Mutations at the interface of a nanobody and a CBS domain protein

The target is a CBS domain-containing protein from Chloroflexota, possibly just one domain of it: MANYHLRARDIMQTDLATILPEHTVQDAAALMRHHGVRSLIVEQESGDDAYGIITYADIVDKVLAYGFNPAEMRVDEIMTKPVIMVNPAMKVEMIARLFANSNIGHAPVIEADKIIGMVSMTDLITEVITEPE

The starting binder is a nanobody of 119 residues: QVKLEESGGGLVQAGRSLRLSCAASEHTISSPIMGWFRQAPGKERESVAVILKLSSATSYADSVKGRFTISRDNAKKTLYLQMNSLKPEDTAVYYCAADKKFTRDWESWGQGTQVTVSS

Predicted complex (target, then binder):
Amino acid sequence: MANYHLRARDIMQTDLATILPEHTVQDAAALMRHHGVRSLIVEQESGDDAYGIITYADIVDKVLAYGFNPAEMRVDEIMTKPVIMVNPAMKVEMIARLFANSNIGHAPVIEADKIIGMVSMTDLITEVITEPE
Amino acid sequence: QVKLEESGGGLVQAGRSLRLSCAASEHTISSPIMGWFRQAPGKERESVAVILKLSSATSYADSVKGRFTISRDNAKKTLYLQMNSLKPEDTAVYYCAADKKFTRDWESWGQGTQVTVSS
């Protein structure tokens, strides 16, 4: 059974972590571990109003799979910018369609130009799909 | 159209050095990752060295670490491979390549340059 009435605000994680684009991939991995998250919001640079995102998958696919030293790589080399965002009222079915159509697994939740949360595929599965009896 | 063109190959004695060059188009030199590959007769093509555009971070095959150095000059639109202390086992056709998607599909390849190391 699935709770399709839920919205982004109902399932999002609010313990957010951000990183600067010039920080290292090693810094990103450490911050992800410290906060228990698989994605980080990448801050805007001066004169640029777009946010980015760096994910666990980016690090595996773009760093480890090539044998690079993550301490020598910058976040902005492998991040996605601009990041695809959702509004807090978006229903979970629409979020799932957005993820499927865009091949993404994480999206920040934005309200009044502020990032208030993050929704992931894990949130969709764990919060929307009810356990069998 | 030629997007990548290797040069600098040839016959060289073991223990000597060669420097390979790869001329890239404006579009191709913008790739976030470029690399050198090689293929010996009867073997699969293997990665030799890769380099990132922004940080200039590198990764090398174990068989060439400490002997080969990859570099890129974005102003000259050229990728280099400095090969020192050459061994007969380094004999191969060397290719430069670019990968815009980080997929390891390596969309752009040069024609290759032969390196032959004699003992």

The site on the target comprises helical residues D61, K62, A65, Y66, E72, D76, E77 and I78, and loop residues G67, F68, M73 and R74. The nanobody's CDR2 lies against the target's F68, M73 and E77, its CDR3 gathers around the target's Y66, and I33 of CDR1 touches both aromatic rings. Numbering runs sequentially along each chain, not by an antibody scheme.

All structures and binding changes here are computational predictions, not experimental observations. Each variant is made from, and compared with, the best design so far, called the reference.

The first variant combines D to Q at position 99 with R to G at position 104, both in CDR3. D99 hydrogen-bonds to the target's Y66, while R104 rests against that tyrosine, bonds to it through the main chain and reaches the backbone of target D61. The variant is expected to be a far weaker binder, and it has no reliable docked position. Disturbing the network around Y66 is a plausible cause, though the two mutations cannot be judged separately.

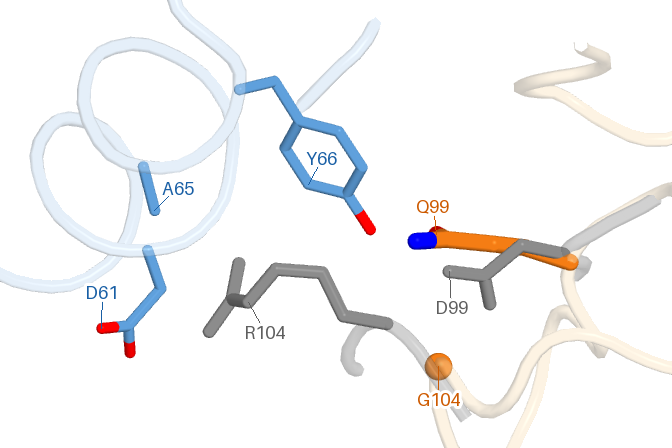
D to Q at 99 and R to G at 104 are overlaid on the reference pose, with old side chains gray, new ones orange, and target D61, A65 and Y66 blue. Each close-up shows one of several predicted models, with close polar atoms joined by dashes; only those that persist from model to model count as bonds in the text.

Next comes L to T at position 52, in CDR2, where the leucine touches the target's F68, M73 and E77. This is expected to be a stronger binder, and it becomes the reference. Threonine keeps those neighbours and adds a hydrogen bond to E77. Nearby, the binder's K53 backbone now bonds to target E77, L54 meets target D76, and S56 bonds to the backbone of target R74, while bonds from S55 to target E77 and from S59 to the target's Y66 backbone disappear. A small side chain with a methyl and a hydroxyl probably suits this partly greasy, partly charged spot and lets the loop settle around the glutamate.

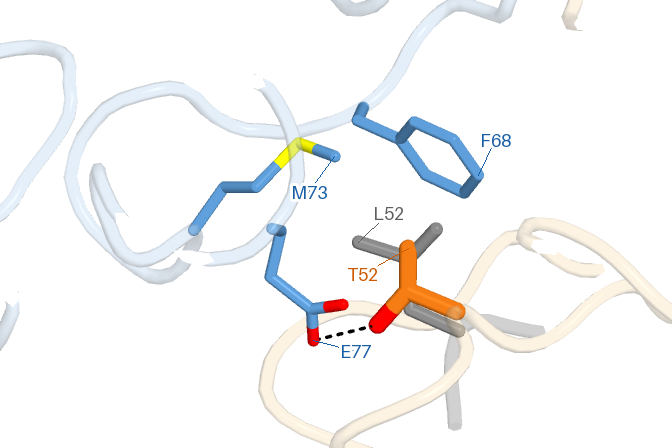
L to T at 52 is shown with target F68, M73 and E77.

T to K at position 52 replaces that threonine, with its contacts to target F68 and M73 and its bond to target E77. The prediction is a much weaker binder, with no dependable placement. Lysine complements the glutamate in charge, but may be too long for the space.

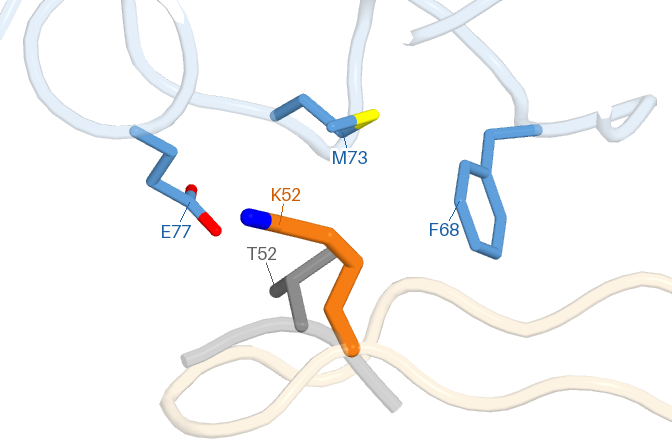
T to K at 52 is shown with target F68, M73 and E77.

In CDR1, I to W at position 33 changes the residue that touches the target's Y66 and F68. A weaker binder is expected. The tryptophan retains both rings, extends to target K62, M73 and I78, and hydrogen-bonds to the K62 backbone. The binder's A57 picks up target E72, but its F102 loses target I78. The indole may be competing with F102 for room, so a longer list of contacts need not mean a better fit.

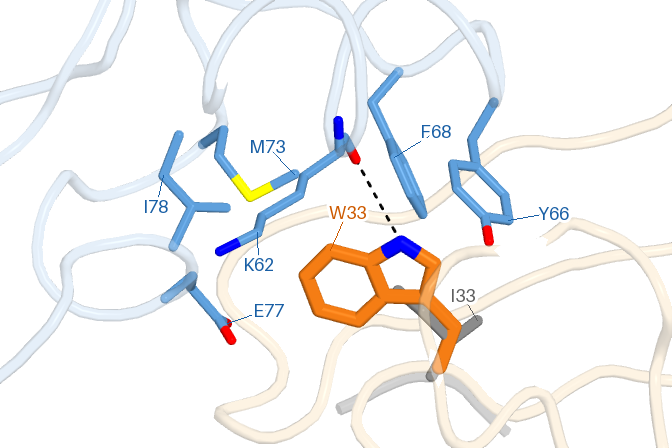
I to W at 33 appears among target K62, Y66, F68, M73, E77 and I78.

Another variant pairs T to Y at position 52 with T to G at position 103. T52 sits against target F68, M73 and E77, and T103 in CDR3 bonds through its backbone to target Y66. Together they are expected to give a far weaker binder, whose position on the target is uncertain. Tyrosine could crowd CDR2 and glycine could loosen CDR3, and either might be enough.

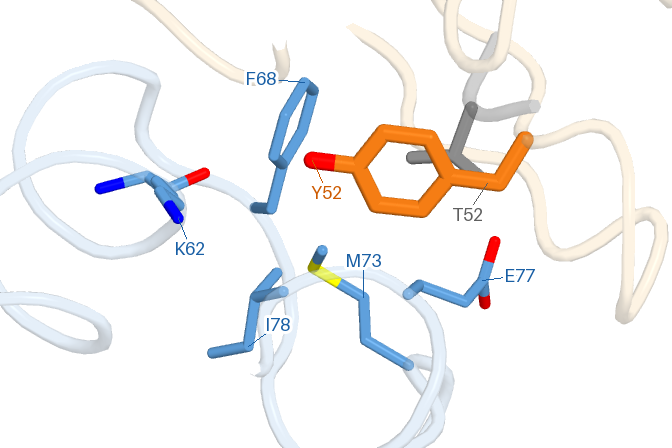
T to Y at 52 is drawn with target K62, F68, M73, E77 and I78.

F to Y at position 102 adds a hydroxyl to a CDR3 residue that lies against the target's K62, Y66 and I78 and makes a backbone bond to Y66. Predicted binding is about unchanged, and the reference keeps its phenylalanine. The tyrosine still touches K62 and Y66, trading I78 for a hydrogen bond to the target's E77 backbone. Meanwhile the binder's S55 loses its backbone bond to E77, and S56 no longer rests against it. The ring seems to do the same job, with gains and losses cancelling.

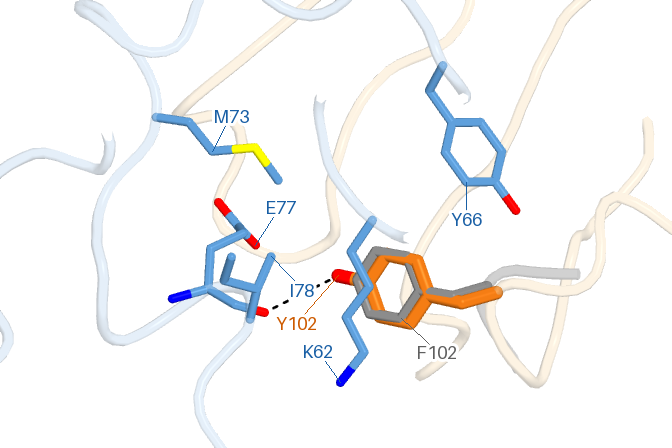
F to Y at 102 is drawn with target K62, Y66, M73, E77 and I78.

D to N at position 99 comes together with F to V at position 102. The aspartate touches and hydrogen-bonds to target Y66, and the phenylalanine spans target K62, Y66 and I78. This variant is expected to be a much weaker binder, and no trustworthy complex emerges. It removes both a charge and a ring beside Y66, and this pairing alone cannot say which matters.

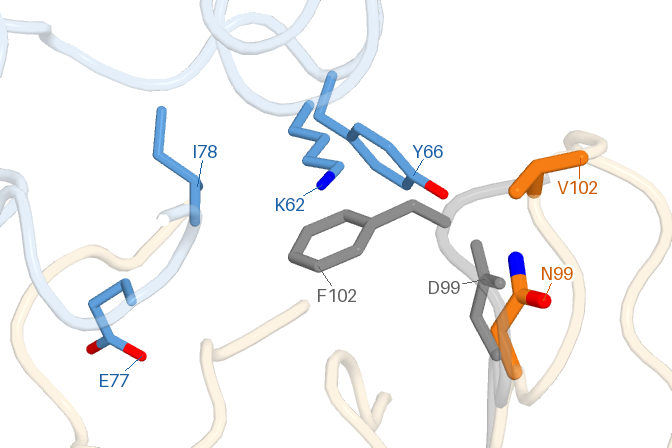
D to N at 99 and F to V at 102 are overlaid on the reference pose beside target K62, Y66, E77 and I78.

F to Q at position 102 puts a polar amide where the ring meets target K62, Y66 and I78. A far weaker binder is predicted, without a well-defined binding mode. Glutamine probably cannot replace the broad nonpolar face that phenylalanine offers these side chains.

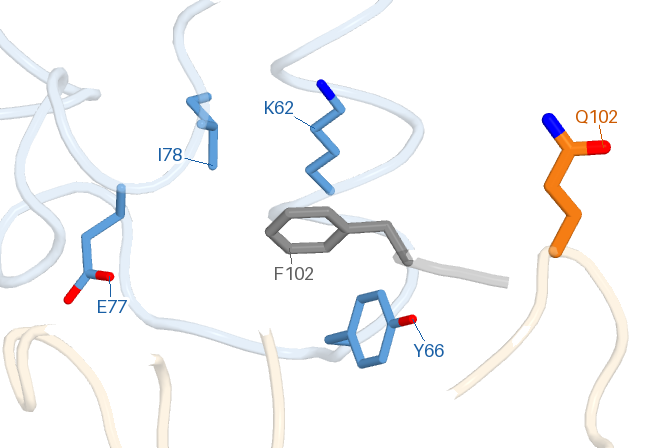
F to Q at 102 is overlaid on the reference pose beside target K62, Y66, E77 and I78.

F to V at position 102, now on its own, offers the same target residues a small hydrophobic group. It too is expected to be a much weaker binder, and its docking is unresolved. Valine is thus damaging even with binder D99 intact. Since tyrosine is tolerated, the position appears to need the reach and flatness of a ring, beyond simple hydrophobicity.

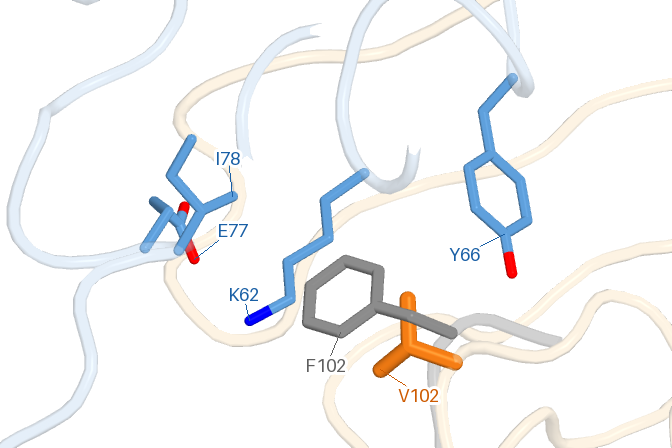
F to V at 102 is shown with target K62, Y66, E77 and I78.

T to D at position 103 alters a residue whose link to the target is a backbone hydrogen bond to Y66. The result is expected to be a stronger binder, so D103 joins T52 in the reference. The backbone bond persists and nothing changes elsewhere, which leaves the gain unexplained by contacts. An effect on loop shape or electrostatics is possible.

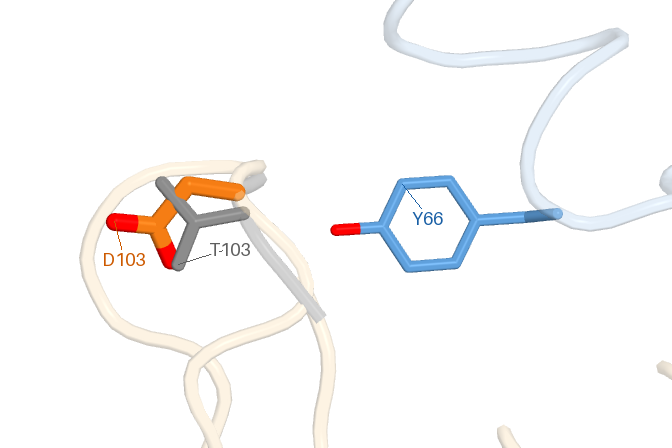
T to D at 103 is shown with target Y66.

Back in CDR2, L to G at position 54 removes a side chain that leans on the target's D76 and E77, from a residue whose backbone also bonds to E77. This is expected to make a far weaker binder, one that cannot be placed with any certainty. Lost surface contact and a floppier loop could both contribute.

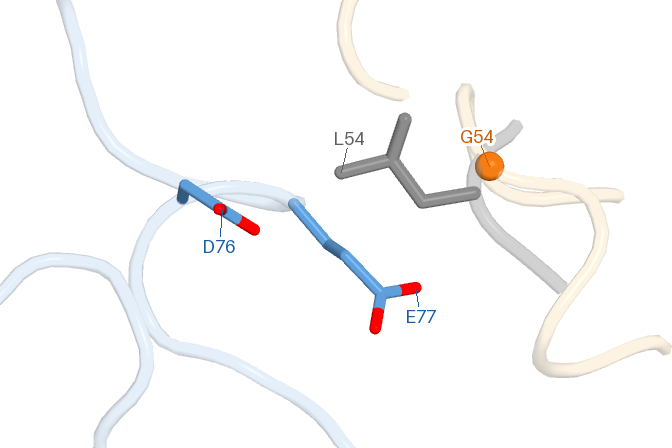
L to G at 54 appears beside target D76 and E77.

S to F at position 59 puts a large ring on a small CDR2 residue that touches the target's F68. The expectation is a much weaker binder, with no convincing bound arrangement. Although two phenylalanines can stack, there is probably too little room here.

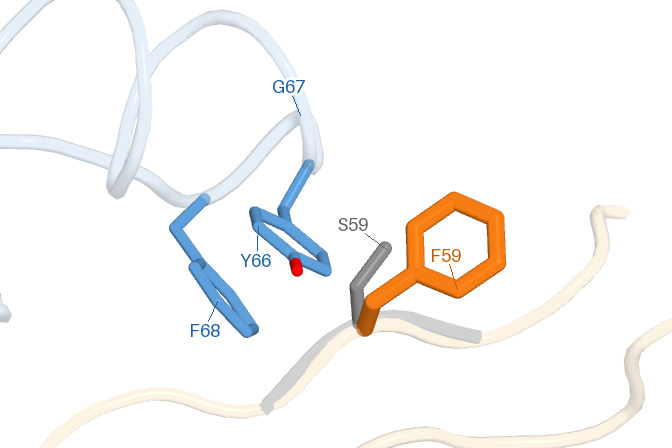
S to F at 59 is overlaid on the reference pose beside target Y66, G67 and F68.

K to R at position 53 is combined with F to M at position 102. K53 bonds through its backbone to target E77, and F102 contacts target K62, Y66 and I78. The pair is expected to yield a far weaker binder, and the modelled complex is too uncertain to read. Loss of the ring would fit the other results at 102, but the arginine's share is unknown.

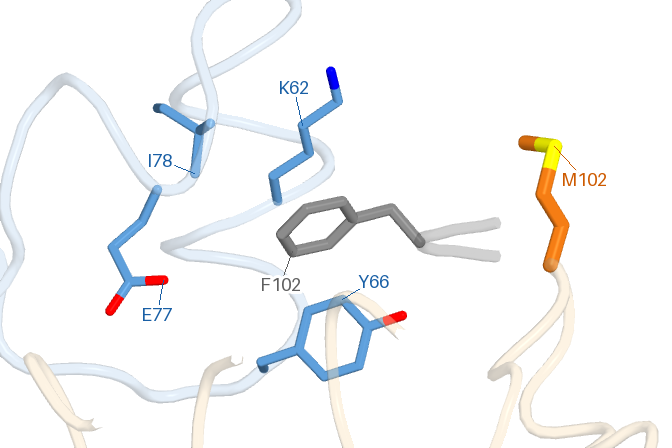
F to M at 102 is overlaid on the reference pose beside target K62, Y66, E77 and I78.

T to K at position 52 recurs, now alongside D103, again replacing the threonine that touches target F68 and M73 and bonds to target E77. Once more a much weaker binder is expected, but this time the contacts can be read. Lysine keeps the same neighbours and forms a salt bridge with E77. The binder's S55 gains a bond to E77, and its S59 bonds to the backbone of target Y66 and G67. However, binder K53 and L54 lose their backbone bonds to E77, and L54 leaves target D76. The long side chain seems to buy its salt bridge at the cost of the loop's main-chain grip.

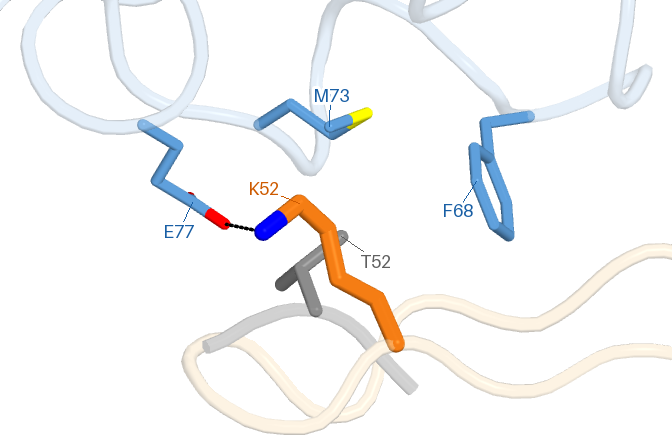
T to K at 52 is drawn with target F68, M73 and E77.

L to K at position 54 brings a positive charge to where leucine lies against the acidic target residues D76 and E77. This variant is expected to be a far weaker binder. Yet lysine keeps both contacts and the backbone bond to E77, and adds a salt bridge to D76, so the contacts do not account for the loss. Perhaps the ion pair fails to repay the cost of desolvating and ordering a lysine.

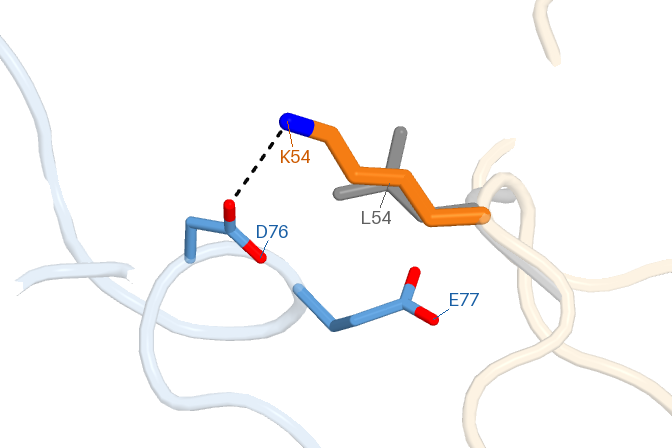
L to K at 54 appears beside target D76 and E77.

I to V at position 33 is paired with S to G at position 56. I33 touches target Y66 and F68, while S56 in CDR2 contacts target R74 and E77 and hydrogen-bonds to both. The variant is expected to be a stronger binder and becomes the reference. Valine keeps only Y66, and glycine has no persistent target contact. The binder's S55 takes over bonds to the R74 backbone and to E77, A57 gains target E72, and T52 loses target M73. Glycine may let CDR2 reseat itself, or valine may ease the fit, but neither can be credited alone.

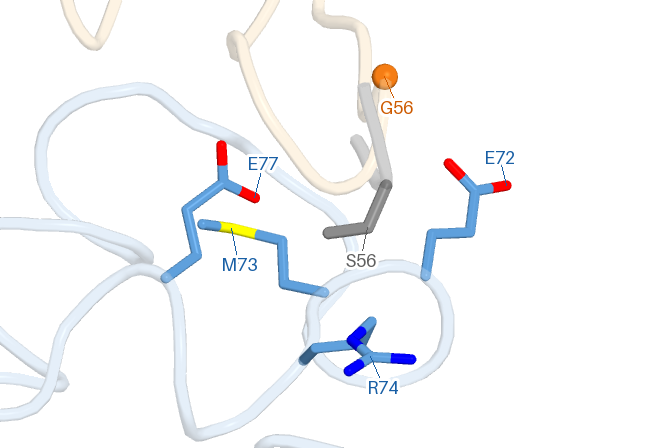
S to G at 56 is shown with target E72, M73, R74 and E77.

This design, carrying V33, T52, G56 and D103, is the best overall. Its interface is modelled with confidence, and it is expected to be a far stronger binder than the starting nanobody.

Its sequence is: QVKLEESGGGLVQAGRSLRLSCAASEHTISSPVMGWFRQAPGKERESVAVITKLSGATSYADSVKGRFTISRDNAKKTLYLQMNSLKPEDTAVYYCAADKKFDRDWESWGQGTQVTVSS

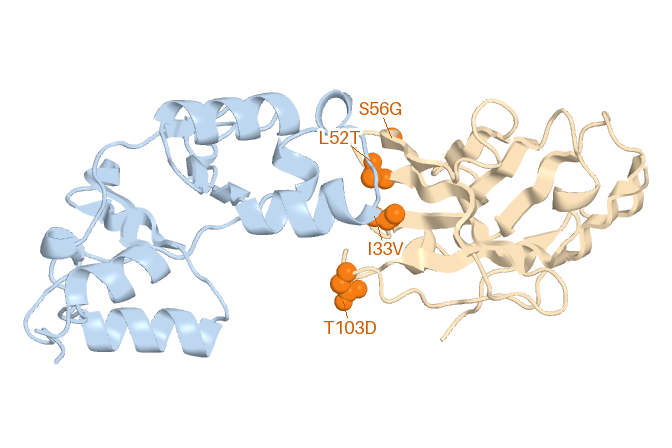
The final complex has the target in pale blue and the binder in pale orange, with side chains that differ from the start as orange spheres.

The predictions favor a binder that holds the target's E77 with CDR2 and its Y66 with CDR3, covering F68 between them. In CDR2, that means a compact, hydrogen-bonding threonine at 52, leucine at 54, and the backbone of residues 53 to 55 bonded to E77. The binder's V50, A57 and S59 help cover target F68, and 59 seems best left small. Valine at 33 and glycine at 56 are favored as a pair. In CDR3, the predictions favor phenylalanine or tyrosine at 102 and aspartate at 103, with D99 and R104 retained around target Y66, although neither was changed alone. They disfavor bulky replacements at 33, 52 and 59, glycine at 54, loss of the ring at 102, and lysine at 52 or 54, even where it can form a salt bridge.